# Fitting a nanobody to a diguanylate cyclase

A glycine with two phenylalanines close by marks one helix of the target, a diguanylate cyclase from Thiodiazotropha. Having no side chain, glycine leaves the nearby backbone open to a binder, here a nanobody. All structures and outcomes below are computed, so read every effect on binding as a prediction.

Target sequence: MEQAIHQANRTNTAFTLIIMDVDHFKKINDELGHEIGDQVLMQLGIFLKGFLRSSDKIFRIGGEEFLILLYNTDEASSIDIAEEIRKGIEDLSLIPDRTVTVSIGVAGLSSVRDWKQWMNVCDKSLYEAKNLGRNRVVACEG

Starting nanobody: QVQLVETGGGLVQPGGSLRLSCTASGFSSDTRYATWYRQAPGKQRELVAVIFFKNGSTNYTDSVRGRFTISRDNTKNMVYLQMNSLKPEDTAVYYCNVSLAKSWGQGTQVTVSS

A model of the two together, with the target as the first chain:
Amino acid sequence: MEQAIHQANRTNTAFTLIIMDVDHFKKINDELGHEIGDQVLMQLGIFLKGFLRSSDKIFRIGGEEFLILLYNTDEASSIDIAEEIRKGIEDLSLIPDRTVTVSIGVAGLSSVRDWKQWMNVCDKSLYEAKNLGRNRVVACEG
Amino acid sequence: QVQLVETGGGLVQPGGSLRLSCTASGFSSDTRYATWYRQAPGKQRELVAVIFFKNGSTNYTDSVRGRFTISRDNTKNMVYLQMNSLKPEDTAVYYCNVSLAKSWGQGTQVTVSS
Repeated sequence: MEQAIHQANRTNTAFTLIIMDVDHFKKINDELGHEIGDQVLMQLGIFLKGFLRSSDKIFRIGGEEFLILLYNTDEASSIDIAEEIRKGIEDLSLIPDRTVTVSIGVAGLSSVRDWKQWMNVCDKSLYEAKNLGRNRVVACEG
Repeated sequence: QVQLVETGGGLVQPGGSLRLSCTASGFSSDTRYATWYRQAPGKQRELVAVIFFKNGSTNYTDSVRGRFTISRDNTKNMVYLQMNSLKPEDTAVYYCNVSLAKSWGQGTQVTVSS
């Protein structure tokens, strides 16, 4: 992550951070078991890696959160990409007869100075997405 | 409604090949990707492969990577799964699906047995 900030400073390259969280994941585990919850996360990883370019990075953080770094992508384009991800996941059949959704926070690098601030801004956007009713993308101007 | 018909399954020996086809009627401009899933007896259905229509990118579950190839014929609303170097563990009913589809086809049985 700090490597992206260093690269942006050297080259004026746009970077955007996305944090994605599976909505109601504890409920999935509680009702259907951790094996099914783990399969949901694995299948989301397959979908996301197929969606993203090889230059983009995806990391799983915590139990149900994914961190995505979009290289050379400004915040406006990243909001469109995040919305495509959100819609695509909503259409997946990860659990029979149940729709799985995600909440997404987006933060462009140009409004932050370091990795910790970048994460905090993006995390705040994710928190707001959940508070507004989940299954949505929120971008925060850093 | 999108209607899905899977074909191409069958009985094959280990190491053999099969090509599955998915015919989908009623594709719309909003359809964004196609998928193949499989379900072995007593197991949960699992995602096997995905192809994105916008840029043609693909991904696979690890157990089939390098052996299976998903592809699409844009002109015929057809999606394919080329399955090479088949293993007994690949035995399952295979289903295709597309974004926005609300129902499943009947699937096609693949059996890999000596």

Residues are numbered sequentially along each chain, with no antibody numbering scheme. In the starting model, the binder's Phe52 rests against the target's Phe47, Gly50 and Phe51, while its Tyr33 meets the target's Phe47, Gly88 and Leu92. Each mutation is made on the working design, the best so far.

## 1. Position 100

Problem: Does lysine in place of the binder's Leu100 damage the interface?

Solution: No, predicted binding improves, and this becomes the working design. Both side chains, in CDR3, only graze the target's Asp91. A positive charge may suit that acidic neighbour, though no salt bridge appears.

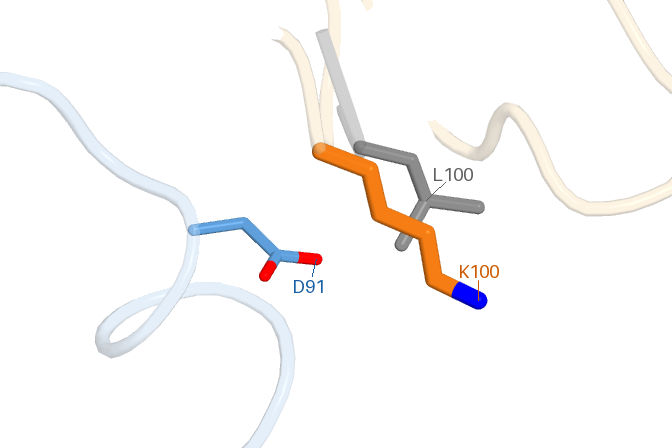
Lysine in place of Leu100 near Asp91, with the old side chain gray, the new one orange and the target's residues blue. Here and below, any dashes link polar atoms that lie close in one sampled model; only those that persist from model to model count as bonds in the text.

## 2. Position 99

Problem: Does the design with arginine in place of the binder's Ser99 bind more tightly than the working design?

Solution: No, far less tightly by prediction, and the mutation is dropped. This CDR3 serine just brushes the target's Asp91. With arginine the complex cannot be modelled reliably, perhaps because a long side chain lacks room.

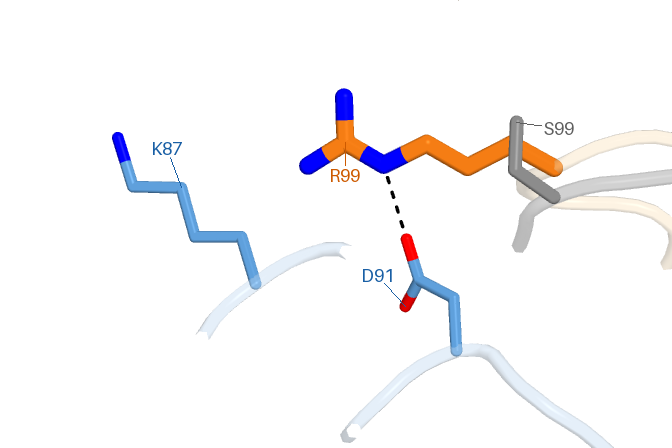
Arginine in place of Ser99, with the target's Lys87 and Asp91.

## 3. Position 99

Problem: Would lysine in place of the binder's Ser99 leave binding unaffected?

Solution: No, predicted binding drops, so serine stays. Lysine makes the same faint contact with the target's Asp91, which leaves the loss unexplained. Being near an acid is evidently not enough to favor a positive charge.

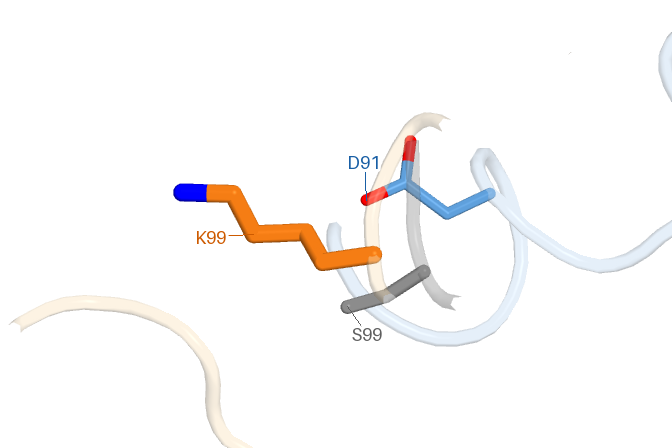
Lysine in place of Ser99, with the target's Asp91.

## 4. Position 52

Problem: Does leucine in place of the binder's Phe52 harm the interface?

Solution: Yes, predicted binding suffers, and phenylalanine stays. In CDR2, leucine still reaches the target's Gly50 and Phe51 but loses Phe47, which the binder's Val50 now touches. The binder's Tyr37 and Ser57 also lose their hydrogen bonds to the target's backbone, suggesting that the ring helps seat the whole nanobody.

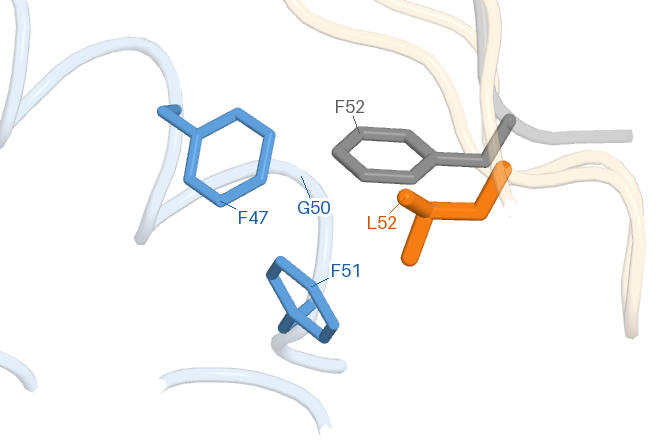
Leucine in place of Phe52, with the target's Phe47, Gly50 and Phe51.

## 5. Position 59

Problem: Does tyrosine in place of the binder's Asn59 give tighter binding?

Solution: No, predicted binding is much weaker, and the mutation is discarded. This CDR2 asparagine hydrogen-bonds to the backbone of the target's Ile46 and lies against Ile46 and Gly50. Tyrosine yields no dependable model of the complex, and its ring may be too bulky so close to the helix.

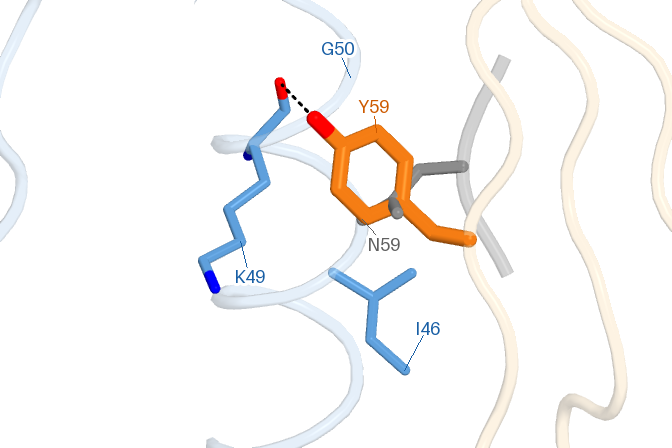
Tyrosine in place of Asn59, with the target's Ile46, Lys49 and Gly50.

## 6. Position 59

Problem: Is it true that tryptophan in place of the binder's Asn59 leaves binding unchanged?

Solution: No, predicted binding falls steeply, so asparagine remains. Again the binder's placement is uncertain. Crowding is a plausible cause, since a double ring replaces a compact amide that bonded to the target's Ile46.

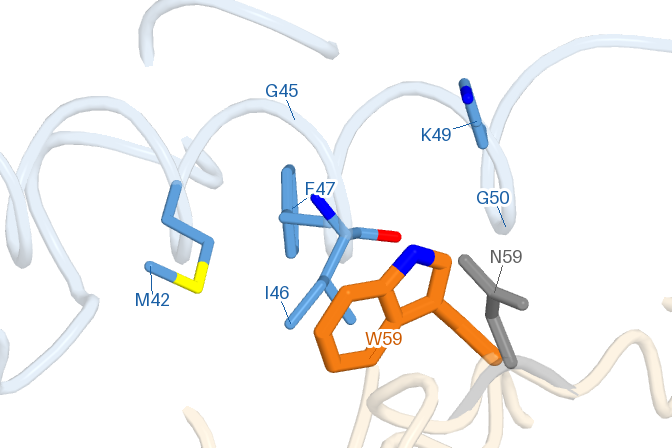
Tryptophan in place of Asn59, laid onto the earlier design's pose, with target residues including Ile46, Lys49 and Gly50.

## 7. Position 52

Problem: Does tryptophan in place of the binder's Phe52 damage the interface?

Solution: Yes, binding is expected to suffer, and the working design stands. Tryptophan keeps the contacts with the target's Phe47, Gly50 and Phe51. However, the binder's Ser57 loses its hydrogen bond to Gly50, and its Tyr37 no longer nestles against the target's Ser93. The larger ring may nudge the binder out of position.

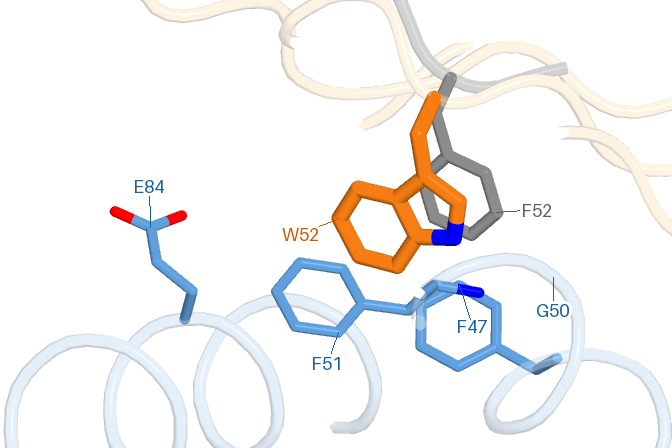
Tryptophan in place of Phe52, with the target's Phe47, Gly50, Phe51 and Glu84.

## 8. Position 97

Problem: Does the design with glutamine in place of the binder's Asn97 bind more tightly?

Solution: Yes, far more tightly by prediction, and it becomes the working design. Glutamine extends the same amide by one carbon in CDR3. Both residues only skim the target's Ser93, so the contacts do not explain the gain.

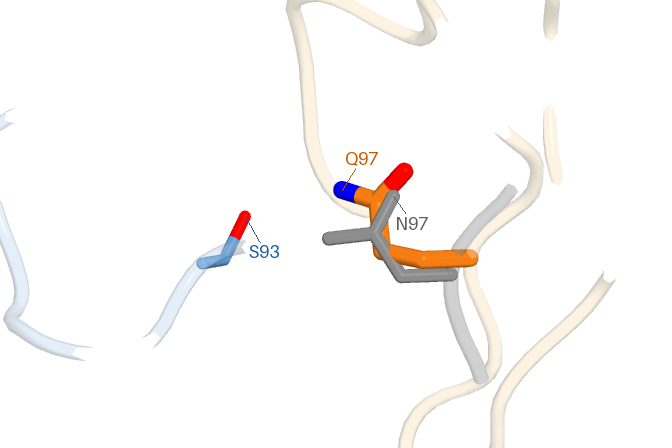
Glutamine in place of Asn97, with the target's Ser93.

## 9. Position 55

Problem: Would arginine in place of the binder's Asn55 leave binding unaffected?

Solution: No, predicted binding rises, and arginine joins the working design. The CDR2 asparagine has no lasting contact with the target. Arginine hydrogen-bonds to the backbone of the target's Phe51 and Leu52 and lies along Arg53. Its reach and hydrogen-bond donors probably suit the carbonyls where the helix ends, despite the like charge nearby.

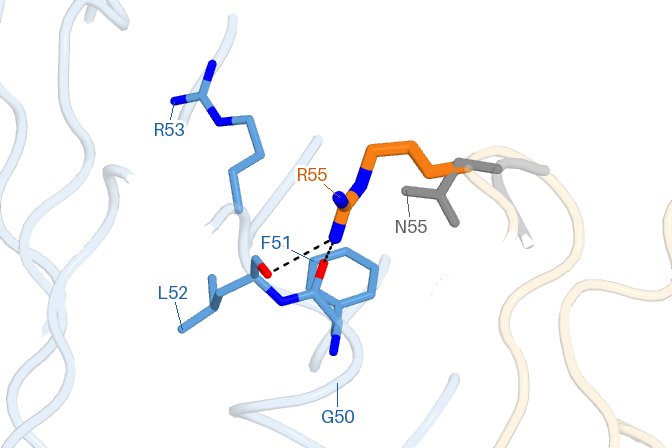
Arginine in place of Asn55, with the target's Gly50, Phe51, Leu52 and Arg53.

## 10. Position 52

Problem: With Gln97 and Arg55 now in the binder, does tryptophan in place of Phe52 harm the interface?

Solution: Yes, predicted binding suffers greatly, and phenylalanine stays. Tryptophan meets the same target residues, and the binder's Arg32 gains a salt bridge with the target's Glu84. Yet the binder's Tyr37 again loses its snug contact with the target's Ser93, hinting at a poorer overall fit.

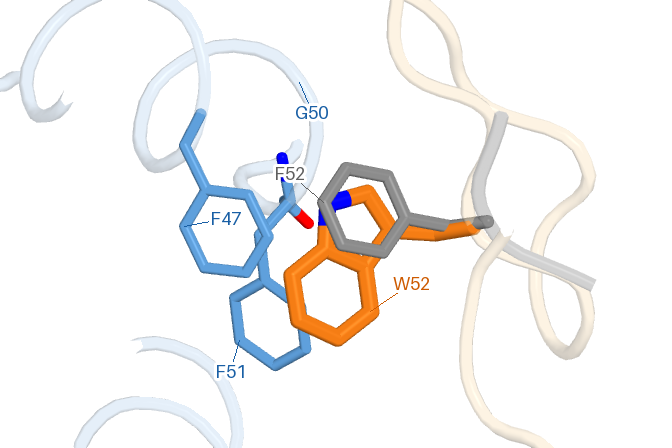
Tryptophan in place of Phe52, with the target's Phe47, Gly50 and Phe51.

## 11. Position 52

Problem: Does serine in place of the binder's Phe52 tighten binding?

Solution: No, predicted binding is far weaker, and serine is set aside. Of the target's Phe47, Gly50 and Phe51, it reaches only Phe51. Nearby binder residues pick up contacts with the phenylalanines, while Tyr37, Gln44 and Asn59 lose some of theirs. A small polar group seems a poor cover for this hydrophobic patch.

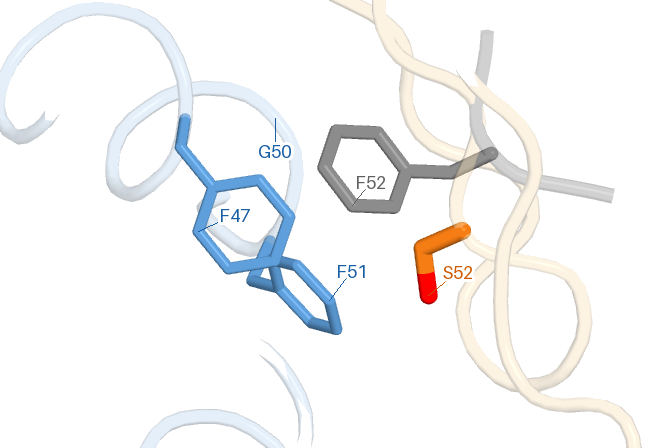
Serine in place of Phe52, with the target's Phe47, Gly50 and Phe51.

## 12. Position 55

Problem: Is it true that leucine in place of the binder's Arg55 leaves binding unchanged?

Solution: No, predicted binding drops sharply, so arginine stays. Leucine's side chain cannot hydrogen-bond to the target's Phe51 and Leu52 and finds no stable contact. A salt bridge gained between the binder's Arg32 and the target's Glu84 apparently fails to compensate.

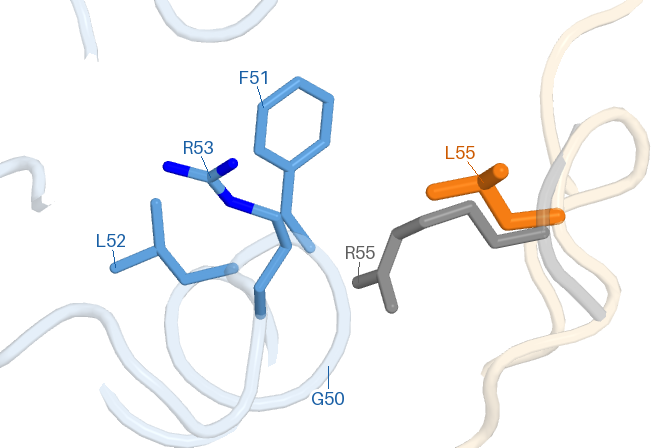
Leucine in place of Arg55, with the target's Gly50, Phe51, Leu52 and Arg53.

## 13. Position 59

Problem: Does valine in place of the binder's Asn59 damage the interface?

Solution: Yes, binding is predicted to weaken, and valine is dropped. It touches the target's Ile46 and Lys49 but cannot make asparagine's hydrogen bond. The binder's Arg55 also shifts its side-chain contact from the target's Arg53 to Phe51, so the lost bond may be only part of the cause.

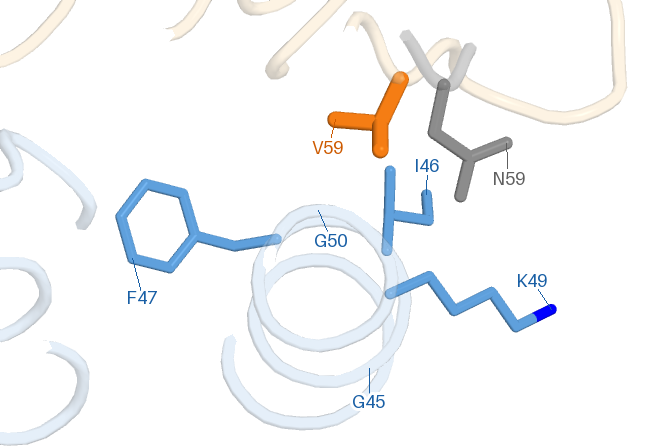
Valine in place of Asn59, with target residues including Ile46, Lys49 and Gly50.

## 14. Position 32

Problem: Does the design with tyrosine in place of the binder's Arg32 bind more tightly?

Solution: No, about as tightly by prediction, and arginine is retained. In the working design this CDR1 arginine only grazes the target's Lys87. Tyrosine lies against the target's Phe51 and Glu84 and hydrogen-bonds to the backbone of Glu84 and Gly88. Why these added contacts bring no gain is unclear.

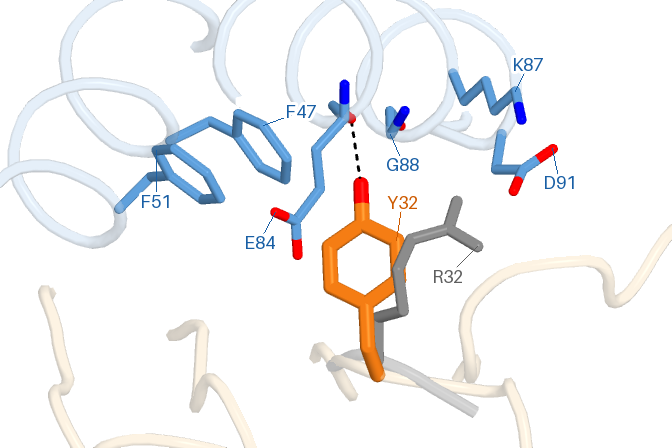
Tyrosine in place of Arg32, with target residues including Phe51, Glu84, Lys87 and Gly88.

## 15. Position 100

Problem: Would histidine in place of the binder's Lys100 leave binding unaffected?

Solution: Yes, predicted binding is essentially unaffected, and lysine is kept. Lys100 now hydrogen-bonds through its backbone to the target's Asp91, which histidine merely brushes. Since histidine is mostly neutral, neither that bond nor a full positive charge seems essential.

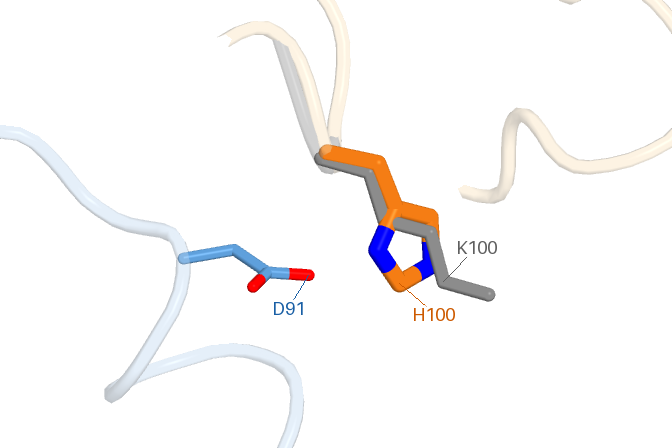
Histidine in place of Lys100, with the target's Asp91.

## 16. Position 59

Problem: Does threonine in place of the binder's Asn59 harm the interface?

Solution: Yes, predicted binding suffers, so asparagine stays. Threonine preserves the hydrogen bond to the target's Ile46 and adds contact with Gly50. Amid other shifts, the binder's Gln44 and Arg55 lose touch with the target's Ile36 and Arg53, respectively. Shape probably matters as well as the bond, since threonine, like valine, branches close to the backbone.

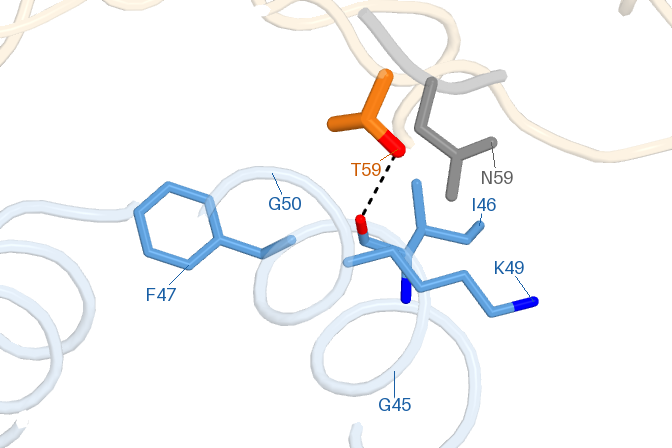
Threonine in place of Asn59, with target residues including Ile46, Lys49 and Gly50.

## 17. Position 52

Problem: Does methionine in place of the binder's Phe52 give tighter binding?

Solution: No, predicted binding is much weaker, and phenylalanine stays. Methionine still reaches the target's Phe47, Gly50 and Phe51. But the binder's Tyr37 loses its hold on the target's Ser93, and its Arg55 comes close to the like charge of the target's Arg53. A flexible chain may position the binder less well than a flat ring.

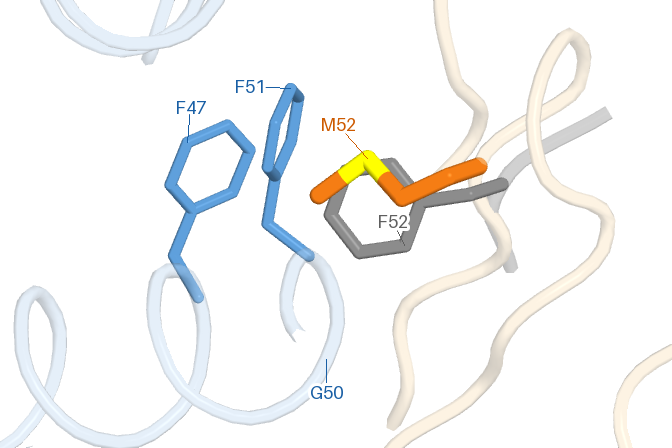
Methionine in place of Phe52, with the target's Phe47, Gly50 and Phe51.

## What this target wants

The best design carries lysine in place of Leu100, glutamine in place of Asn97 and arginine in place of Asn55. Its predicted binding is far better than the starting design's, and its interface is modelled with confidence.

Final nanobody: QVQLVETGGGLVQPGGSLRLSCTASGFSSDTRYATWYRQAPGKQRELVAVIFFKRGSTNYTDSVRGRFTISRDNTKNMVYLQMNSLKPEDTAVYYCQVSKAKSWGQGTQVTVSS

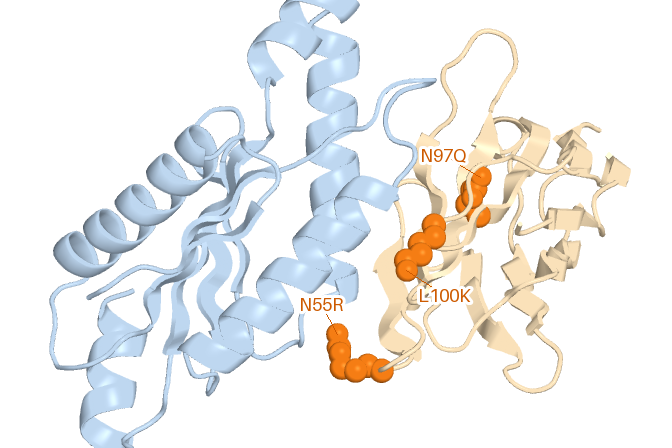
The whole final complex, with the target pale blue, the binder pale orange and the side chains that differ from the start as orange spheres.

The predictions favor a CDR2 closely fitted to the helix around the target's Gly50. That means phenylalanine at binder position 52 to cover the hydrophobic patch, a compact asparagine at 59 to bond to the target's Ile46, and a long hydrogen-bond donor, arginine, at 55 to reach the backbone beyond the helix. The binder's Tyr33, Tyr37, Gln44, Leu47, Ser57 and Trp104 complete the interface, though none is varied here.

In CDR3 the predictions favor glutamine at 97, serine at 99 and lysine or histidine at 100, while position 32 in CDR1 accepts arginine or tyrosine. They argue against long basic residues at 99, aromatic or beta-branched residues at 59, leucine at 55 and every replacement tried at 52. They also warn against trusting a new contact on its own, since a local gain often comes with losses elsewhere in the interface.